Q: What surface of the target does the binder cover?

A: A largely helical face of a DUF5615 domain-containing protein from Phycisphaerae, with a nonpolar middle and charged edges. The binder is a nanobody. All structures and binding effects here are computed predictions rather than measurements.

Q: These are the starting sequences, each numbered sequentially rather than by an antibody scheme.

Target: MKVLLDENLPHDLRRLIVGRDCFTVAYMKWNGLTNGKLLATAADAGFDVMLTLDAGIEFQHDVRQLPLSVMIVRARTSDMDDLAPLVPAILQHLAKLEPRSVVKVS

Nanobody: QVQLQESGGGLVQPGGSLRLSCAASGDVSSIYFMGWYRQSPGKQRELVATILSGGGTYHVYSVKGRFTISRENAKNAWYLQMNSLKPEDTGVYYCHAITESGGQSWGQGTQVTVSS

In silico complex, binder last:
Amino acid sequence: MKVLLDENLPHDLRRLIVGRDCFTVAYMKWNGLTNGKLLATAADAGFDVMLTLDAGIEFQHDVRQLPLSVMIVRARTSDMDDLAPLVPAILQHLAKLEPRSVVKVS
Amino acid sequence: QVQLQESGGGLVQPGGSLRLSCAASGDVSSIYFMGWYRQSPGKQRELVATILSGGGTYHVYSVKGRFTISRENAKNAWYLQMNSLKPEDTGVYYCHAITESGGQSWGQGTQVTVSS
Repeated sequence: MKVLLDENLPHDLRRLIVGRDCFTVAYMKWNGLTNGKLLATAADAGFDVMLTLDAGIEFQHDVRQLPLSVMIVRARTSDMDDLAPLVPAILQHLAKLEPRSVVKVS
Repeated sequence: QVQLQESGGGLVQPGGSLRLSCAASGDVSSIYFMGWYRQSPGKQRELVATILSGGGTYHVYSVKGRFTISRENAKNAWYLQMNSLKPEDTGVYYCHAITESGGQSWGQGTQVTVSS
């Protein structure tokens, strides 16, 4: 499973996404792509899911036509102190991930 | 299923140290996420530190540089070394484990009291 971390997630979160090939938007050099272009580009590169703090993705796209799955992480802030407690739920949802779905984790 | 047992809590003066231990038994081979949480009176249980099966660690800002989580794979145990203790560290400390199937296990808790 290949996991993409959106720009709004801290790079250190990658170290807690164990057992998956996890990359950031910055590592892939996809900074500045619109959400639609980013999702299409990630799907073409073989990514299964993008993690993001941006809940707006659900309203910007027809979720029935997504090119890959999106996990919306509903943390209070982007600080690792607020994200680390959610990692167990993130990993549980990744283990049962349905293709081309939207998953919300809080 | 996994059973967890804490030990090492107690009463200590500010600036002192304690070492908490968590021993796991049962289906321990599936544990991949291990950690320590604490609960102060009137507050919700909060993360203190975590260690993954691959060795990666995270410590919350309020304890970083003072507390160190570690793991002993041969004994199915993990530890919290607590240095430079402060009165605000007082609480019940719980060890926590998550298995690959998503099951969570908690210990019964050990009291840590930092007081003169």

How do they meet?

A: The nanobody's CDR1 residues Y32 and F33, with I98 of CDR3, cover target V87, P88 and L91. In CDR2, L52 rests on target L16 and V18, while Y58 reaches M80, D81 and A84. Framework residues also take part. Each candidate is compared with the parent sequence, the best design so far.

Q: Do L52W and Y58F together compromise predicted binding?

A: Yes, they compromise it. The model cannot place this candidate reliably. Tryptophan may be too bulky against target L16 and V18, and phenylalanine lacks the hydroxyl that binder Y58 offers target D81. Either could be responsible.

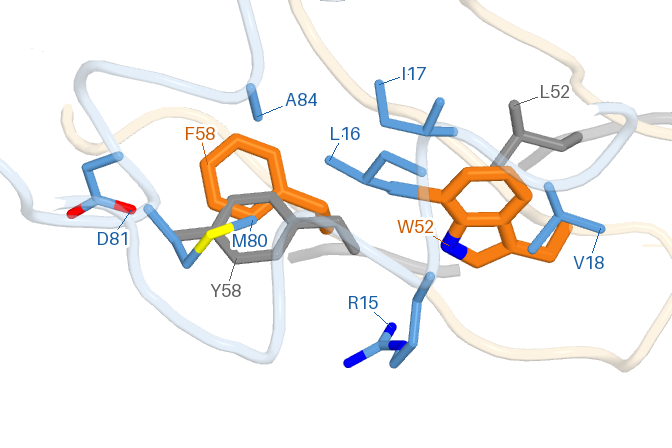
L52W and Y58F near target L16, V18 and D81, with old side chains gray, new ones orange and target residues blue. Only one of the repeated predictions is pictured each time, with dashes for its possible hydrogen bonds; a bond that most other predictions lack is treated as absent in the text.

Q: What is the expected outcome of Y32R?

A: Probably diminished binding. Binder Y32 lies against target L91, and with arginine no dependable pose emerges. A positive charge may be unwelcome at this edge of the interface.

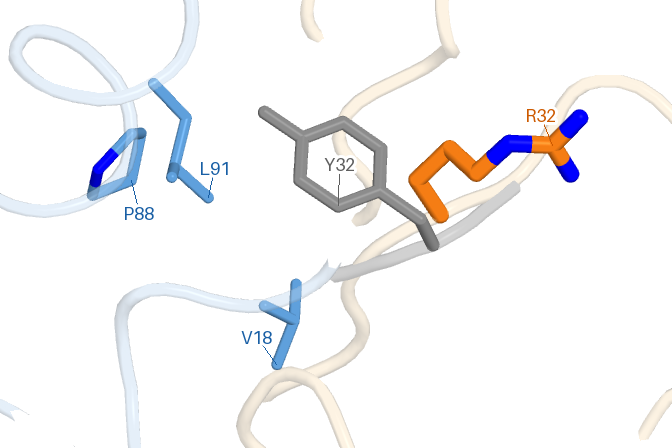
Y32R laid onto the parent's pose, near target V18, P88 and L91.

Q: Does Y58F with G102D give better predicted affinity?

A: No, about equal affinity. Binder F58 keeps target M80 and A84 but loses the hydrogen bonds to D81. In CDR3, where glycine only grazes target Q92, D102 forms a salt bridge with R20 and packs against Q92 and A95. Binder H96 also gains contact with target P88. Gains and losses may cancel, and the parent stays.

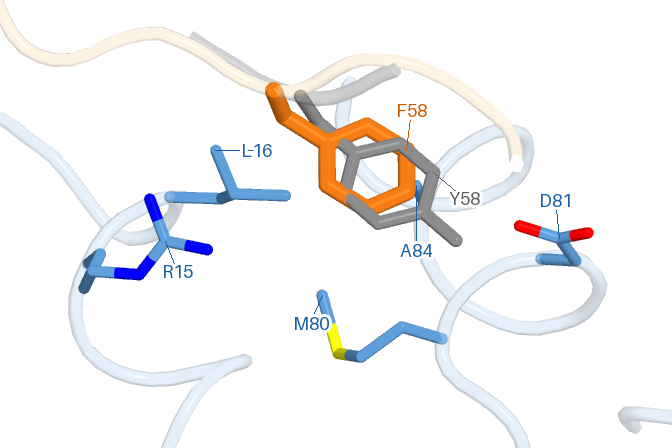
Y58F near target M80, D81 and A84.

Q: Is F33R a predicted upgrade or downgrade?

A: A downgrade. Binder F33 covers target V87 and P88, while the arginine candidate has no convincing placement. These nonpolar residues probably offer little to compensate for burying a charge.

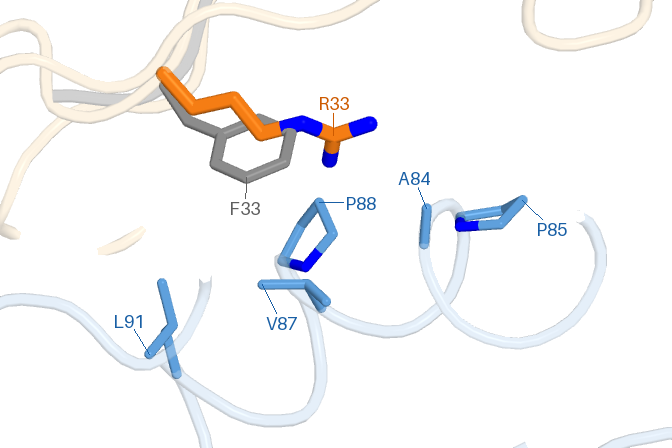
F33R laid onto the parent's pose, near target V87, P88 and L91.

Q: With F33Y and G56A, is modelled binding stronger or weaker?

A: Stronger. Binder Y33 keeps a ring on target P88, though the V87 contact drops away. In CDR2, A56 brushes target R15, L16 and V18, where glycine has no steady contact. Alanine may also stiffen the loop, but the credit cannot be divided. Both substitutions enter the parent sequence.

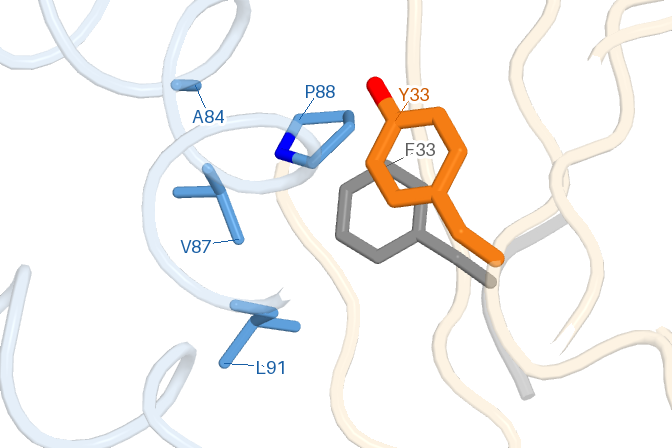
F33Y near target V87, P88 and L91.

Q: Does S53R compromise predicted binding?

A: No, it's an improvement, and R53 is carried forward. Neither serine nor arginine at this CDR2 position touches the target consistently, so the contacts do not explain the gain.

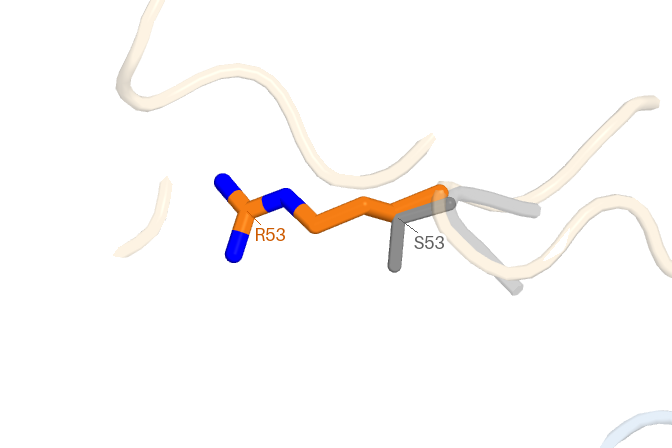
S53R, with no target residue close enough to be drawn.

Q: What outcome is expected from Y32E?

A: Probably much improved binding. In the current parent, Y32 packs against target L91 and hydrogen-bonds to the P88 backbone. Glutamate instead lies against V18 and forms a salt bridge with R20. Binder Y33 gains target V87 and L91, and H96 gains P88. Pairing with the target's positive R20 is a plausible cause, and would also explain why arginine fares poorly here. E32 joins the parent.

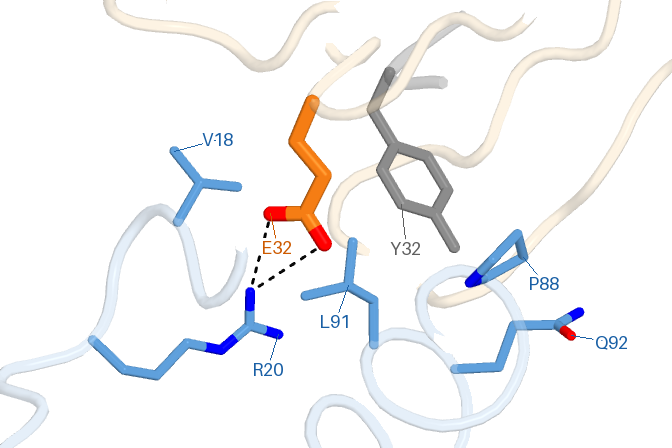
Y32E near target V18, R20, P88 and L91.

Q: Does H96I raise predicted affinity?

A: No, it is about equal. Histidine at this CDR3 position rests on target P88, which isoleucine only skims. Binder Y58 also loses its packing against target D81, and I98 its contact with Q92. Those contacts seem to have some slack, but the parent keeps H96.

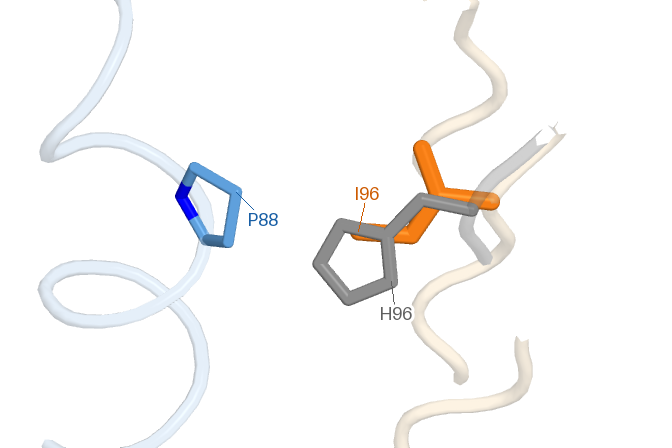
H96I beside target P88.

Q: Is A56G with I98F an upgrade or a downgrade in the predictions?

A: A large downgrade, with no trustworthy pose. Restoring glycine removes a light touch on target R15, while phenylalanine puts a broad ring where binder I98 fits against target P88 and Q92. Earlier designs dock with G56, so crowding at 98 is a reasonable but unproven suspect.

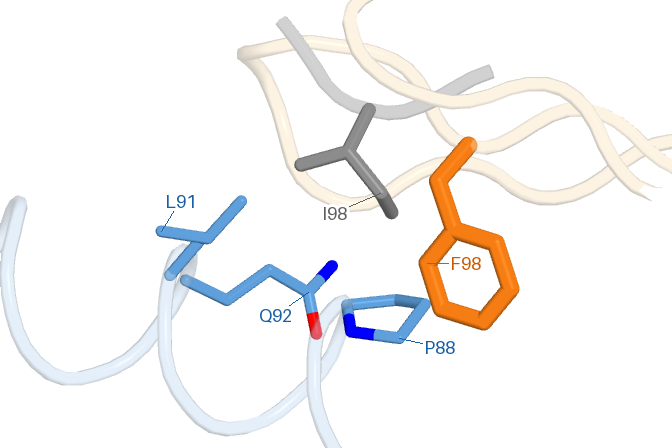
I98F near target P88, L91 and Q92.

Q: Stronger or weaker predicted binding for T57S with Y58R?

A: Much weaker, and the model settles on no clear arrangement. Binder T57 hydrogen-bonds to target R15 through its backbone, which serine could also do in principle. Arginine looks more disruptive, removing a ring that spans target L16, M80, D81 and A84, though this pair cannot establish that.

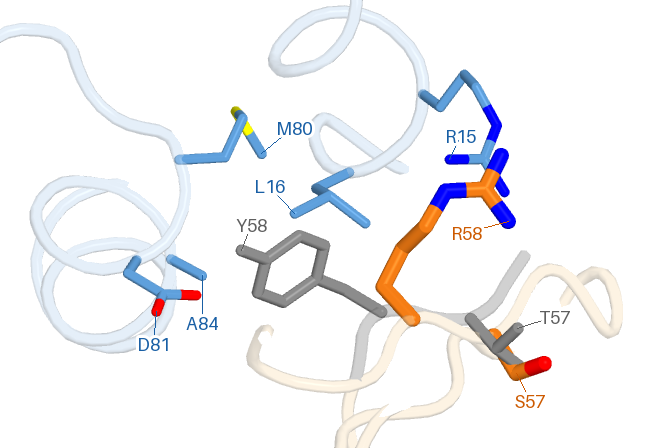
T57S and Y58R laid onto the parent's pose, near target R15, L16, M80 and D81.

Q: Do L52F and Y58R compromise modelled binding?

A: Yes, severely. The candidate's position on the target is uncertain. Besides losing the tyrosine, it enlarges the leucine that fits against target L16 and V18, so both of these CDR2 contacts may suffer.

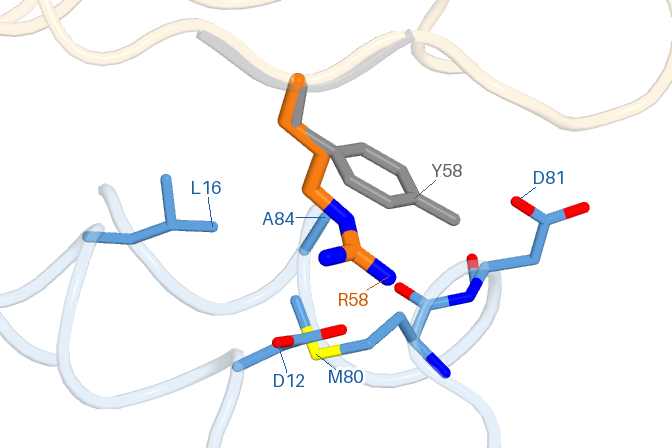
Y58R laid onto the parent's pose, near target L16, M80, D81 and A84.

Q: What is expected of Y33R with H96F?

A: Probably greatly diminished binding, with no reliable docking. Binder Y33 covers target V87, P88 and L91, and H96 shares P88. Arginine at 33 is already unfavorable by itself in the starting design, so this says little about phenylalanine at 96.

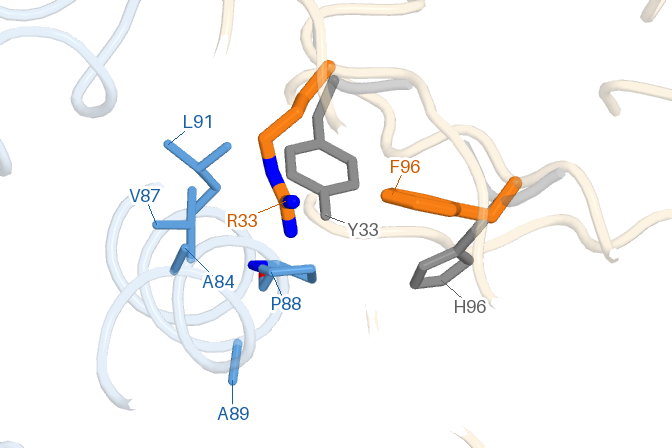
Y33R and H96F laid onto the parent's pose, near target V87, P88 and L91.

Q: Do Y33I and Y58H give better predicted affinity?

A: No, far poorer affinity, and no well-defined complex. Isoleucine is nonpolar but lacks a flat face for target P88. Histidine is shorter than tyrosine and may not reach D81 in the same way. Their effects cannot be separated.

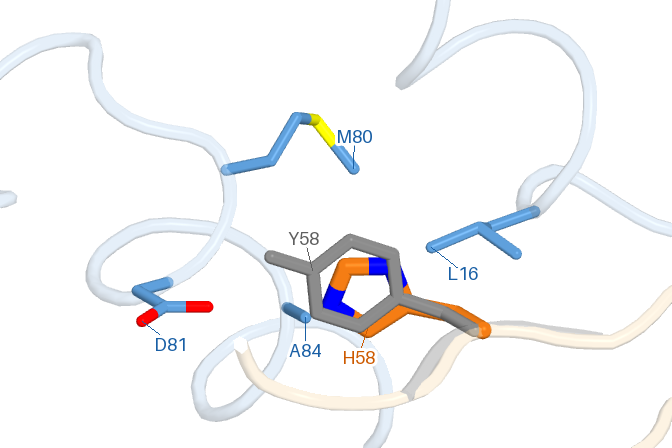
Y58H laid onto the parent's pose, near target L16, M80, D81 and A84.

Q: Is M34V with Q104S a predicted upgrade or downgrade?

A: An upgrade, and both pass into the parent. Binder position 34 in CDR1 has no steady target contact with either residue, and position 104 in CDR3 only grazes target Q92 before and after. The contacts leave this gain unexplained.

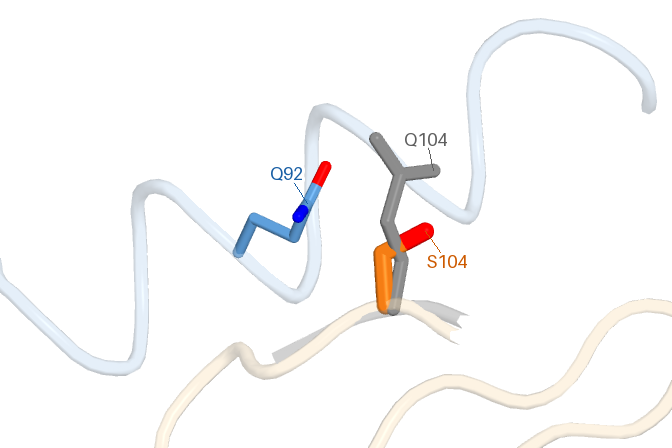
Q104S near target Q92.

Q: Is binding modelled as stronger or weaker with Y58F and S104K?

A: Much weaker. Binder F58 keeps its packing but loses the hydrogen bonds to target D81. K104 packs against and hydrogen-bonds to target Q92, which serine hardly reaches. Meanwhile binder T57 loses its bond to target R15, and H96 its contact with P88. The missing hydroxyl may be costly here, with no G102D salt bridge to offset it, though lysine could contribute to the drop.

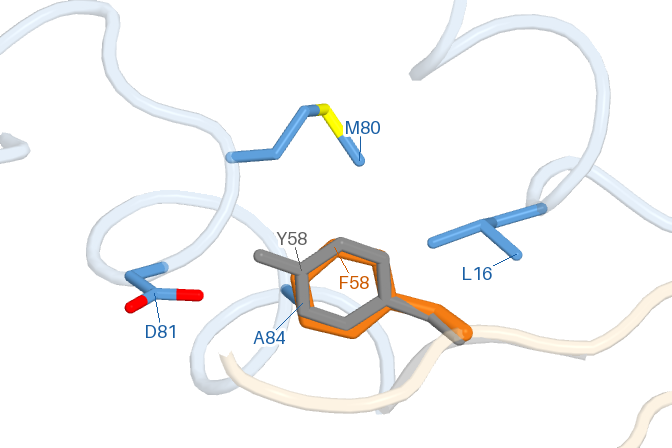
Y58F near target L16, M80, D81 and A84.

Q: Does Y58R alone compromise predicted binding?

A: Yes, greatly. Arginine forms a salt bridge with target D81 and touches M80, but gives up tyrosine's packing on L16 and A84. The pose shifts, and binder A56 and T57 lose their contacts with target R15. Matching a charge apparently cannot replace the ring's fit, and this substitution could suffice to explain both earlier pairs containing it.

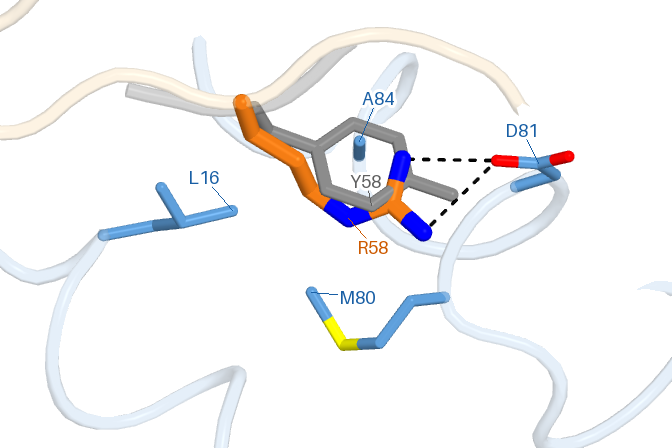
Y58R near target L16, M80, D81 and A84.

Q: What is the expected result of L52F with H96D?

A: Probably much diminished binding, and the pose is unresolved. Phenylalanine may crowd target L16 and V18, where leucine fits, while aspartate puts a charge at the binder's contact with nonpolar P88. Either could do the damage.

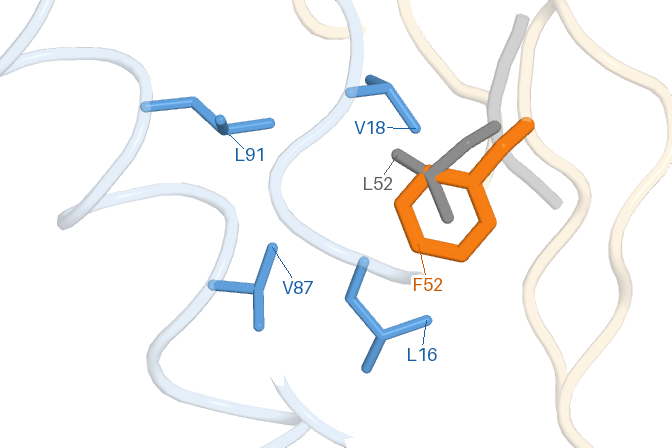
L52F near target L16, V18, V87 and L91.

Q: Does Y33N improve predicted affinity?

A: No, it is far poorer, with no credible placement. Small, polar asparagine probably cannot cover target V87, P88 and L91 as tyrosine does. Together with the arginine result, this points to a need for an aromatic ring at binder position 33.

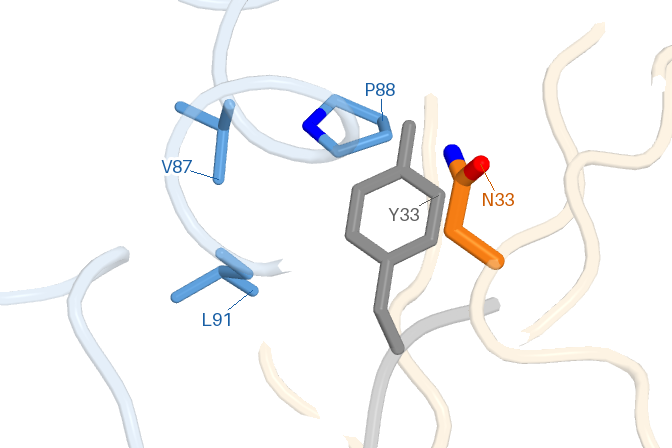
Y33N near target V87, P88 and L91.

Q: Upgrade or downgrade for L52N with I98M, as predicted?

A: A large downgrade, again without a dependable pose. Asparagine brings a polar group to target L16 and V18, and methionine swaps a compact, branched side chain for a flexible one against P88 and Q92. Both could loosen the packing, and neither is isolated.

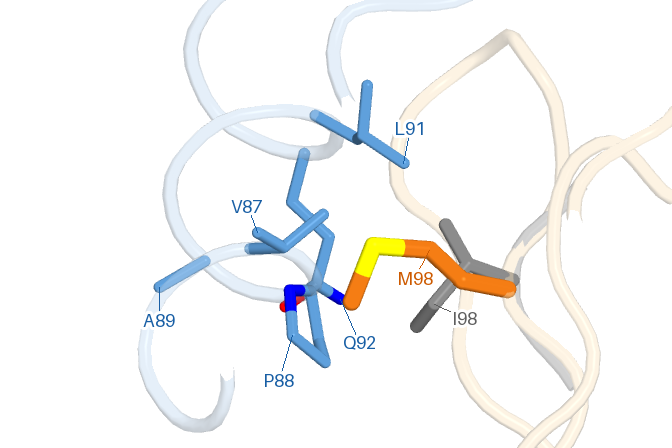
I98M laid onto the parent's pose, near target P88, L91 and Q92.

Q: Which design is best overall?

A: The one carrying Y32E, F33Y, M34V, S53R, G56A and Q104S. Its predicted binding is far better than the starting design's, and its interface is modelled with confidence.

Final nanobody: QVQLQESGGGLVQPGGSLRLSCAASGDVSSIEYVGWYRQSPGKQRELVATILRGGATYHVYSVKGRFTISRENAKNAWYLQMNSLKPEDTGVYYCHAITESGGSSWGQGTQVTVSS

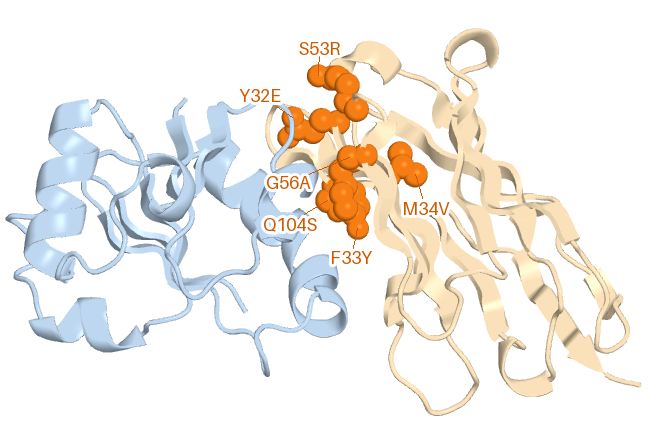
The whole final complex, with the target pale blue, the binder pale orange and side chains that differ from the start as orange spheres.

Q: What does this target want from a binder?

A: The predictions favor an aromatic ring at binder position 33, over target V87, P88 and L91, and an acidic residue at 32 to pair with target R20. At 58 they favor tyrosine, which both packs across target L16, M80 and A84 and hydrogen-bonds to D81.

Around these, the best design keeps binder L52 on target L16 and V18, and I98 on P88 and Q92, although replacements for both appear only in pairs. Binder A56 and the T57 backbone meet target R15, the G102 backbone bonds to Q92, and framework L47, V60 and Y61 cover D81, A84 and P85. Binder position 96 accepts histidine or isoleucine. R53, and V34 with S104, are favored for reasons the contacts do not show.

The predictions argue against arginine at binder positions 32, 33 and 58, asparagine at 33 and, less certainly, large rings at 52 or 98. On this surface, a new salt bridge seems most useful at the edge, where it leaves the nonpolar packing in the middle intact.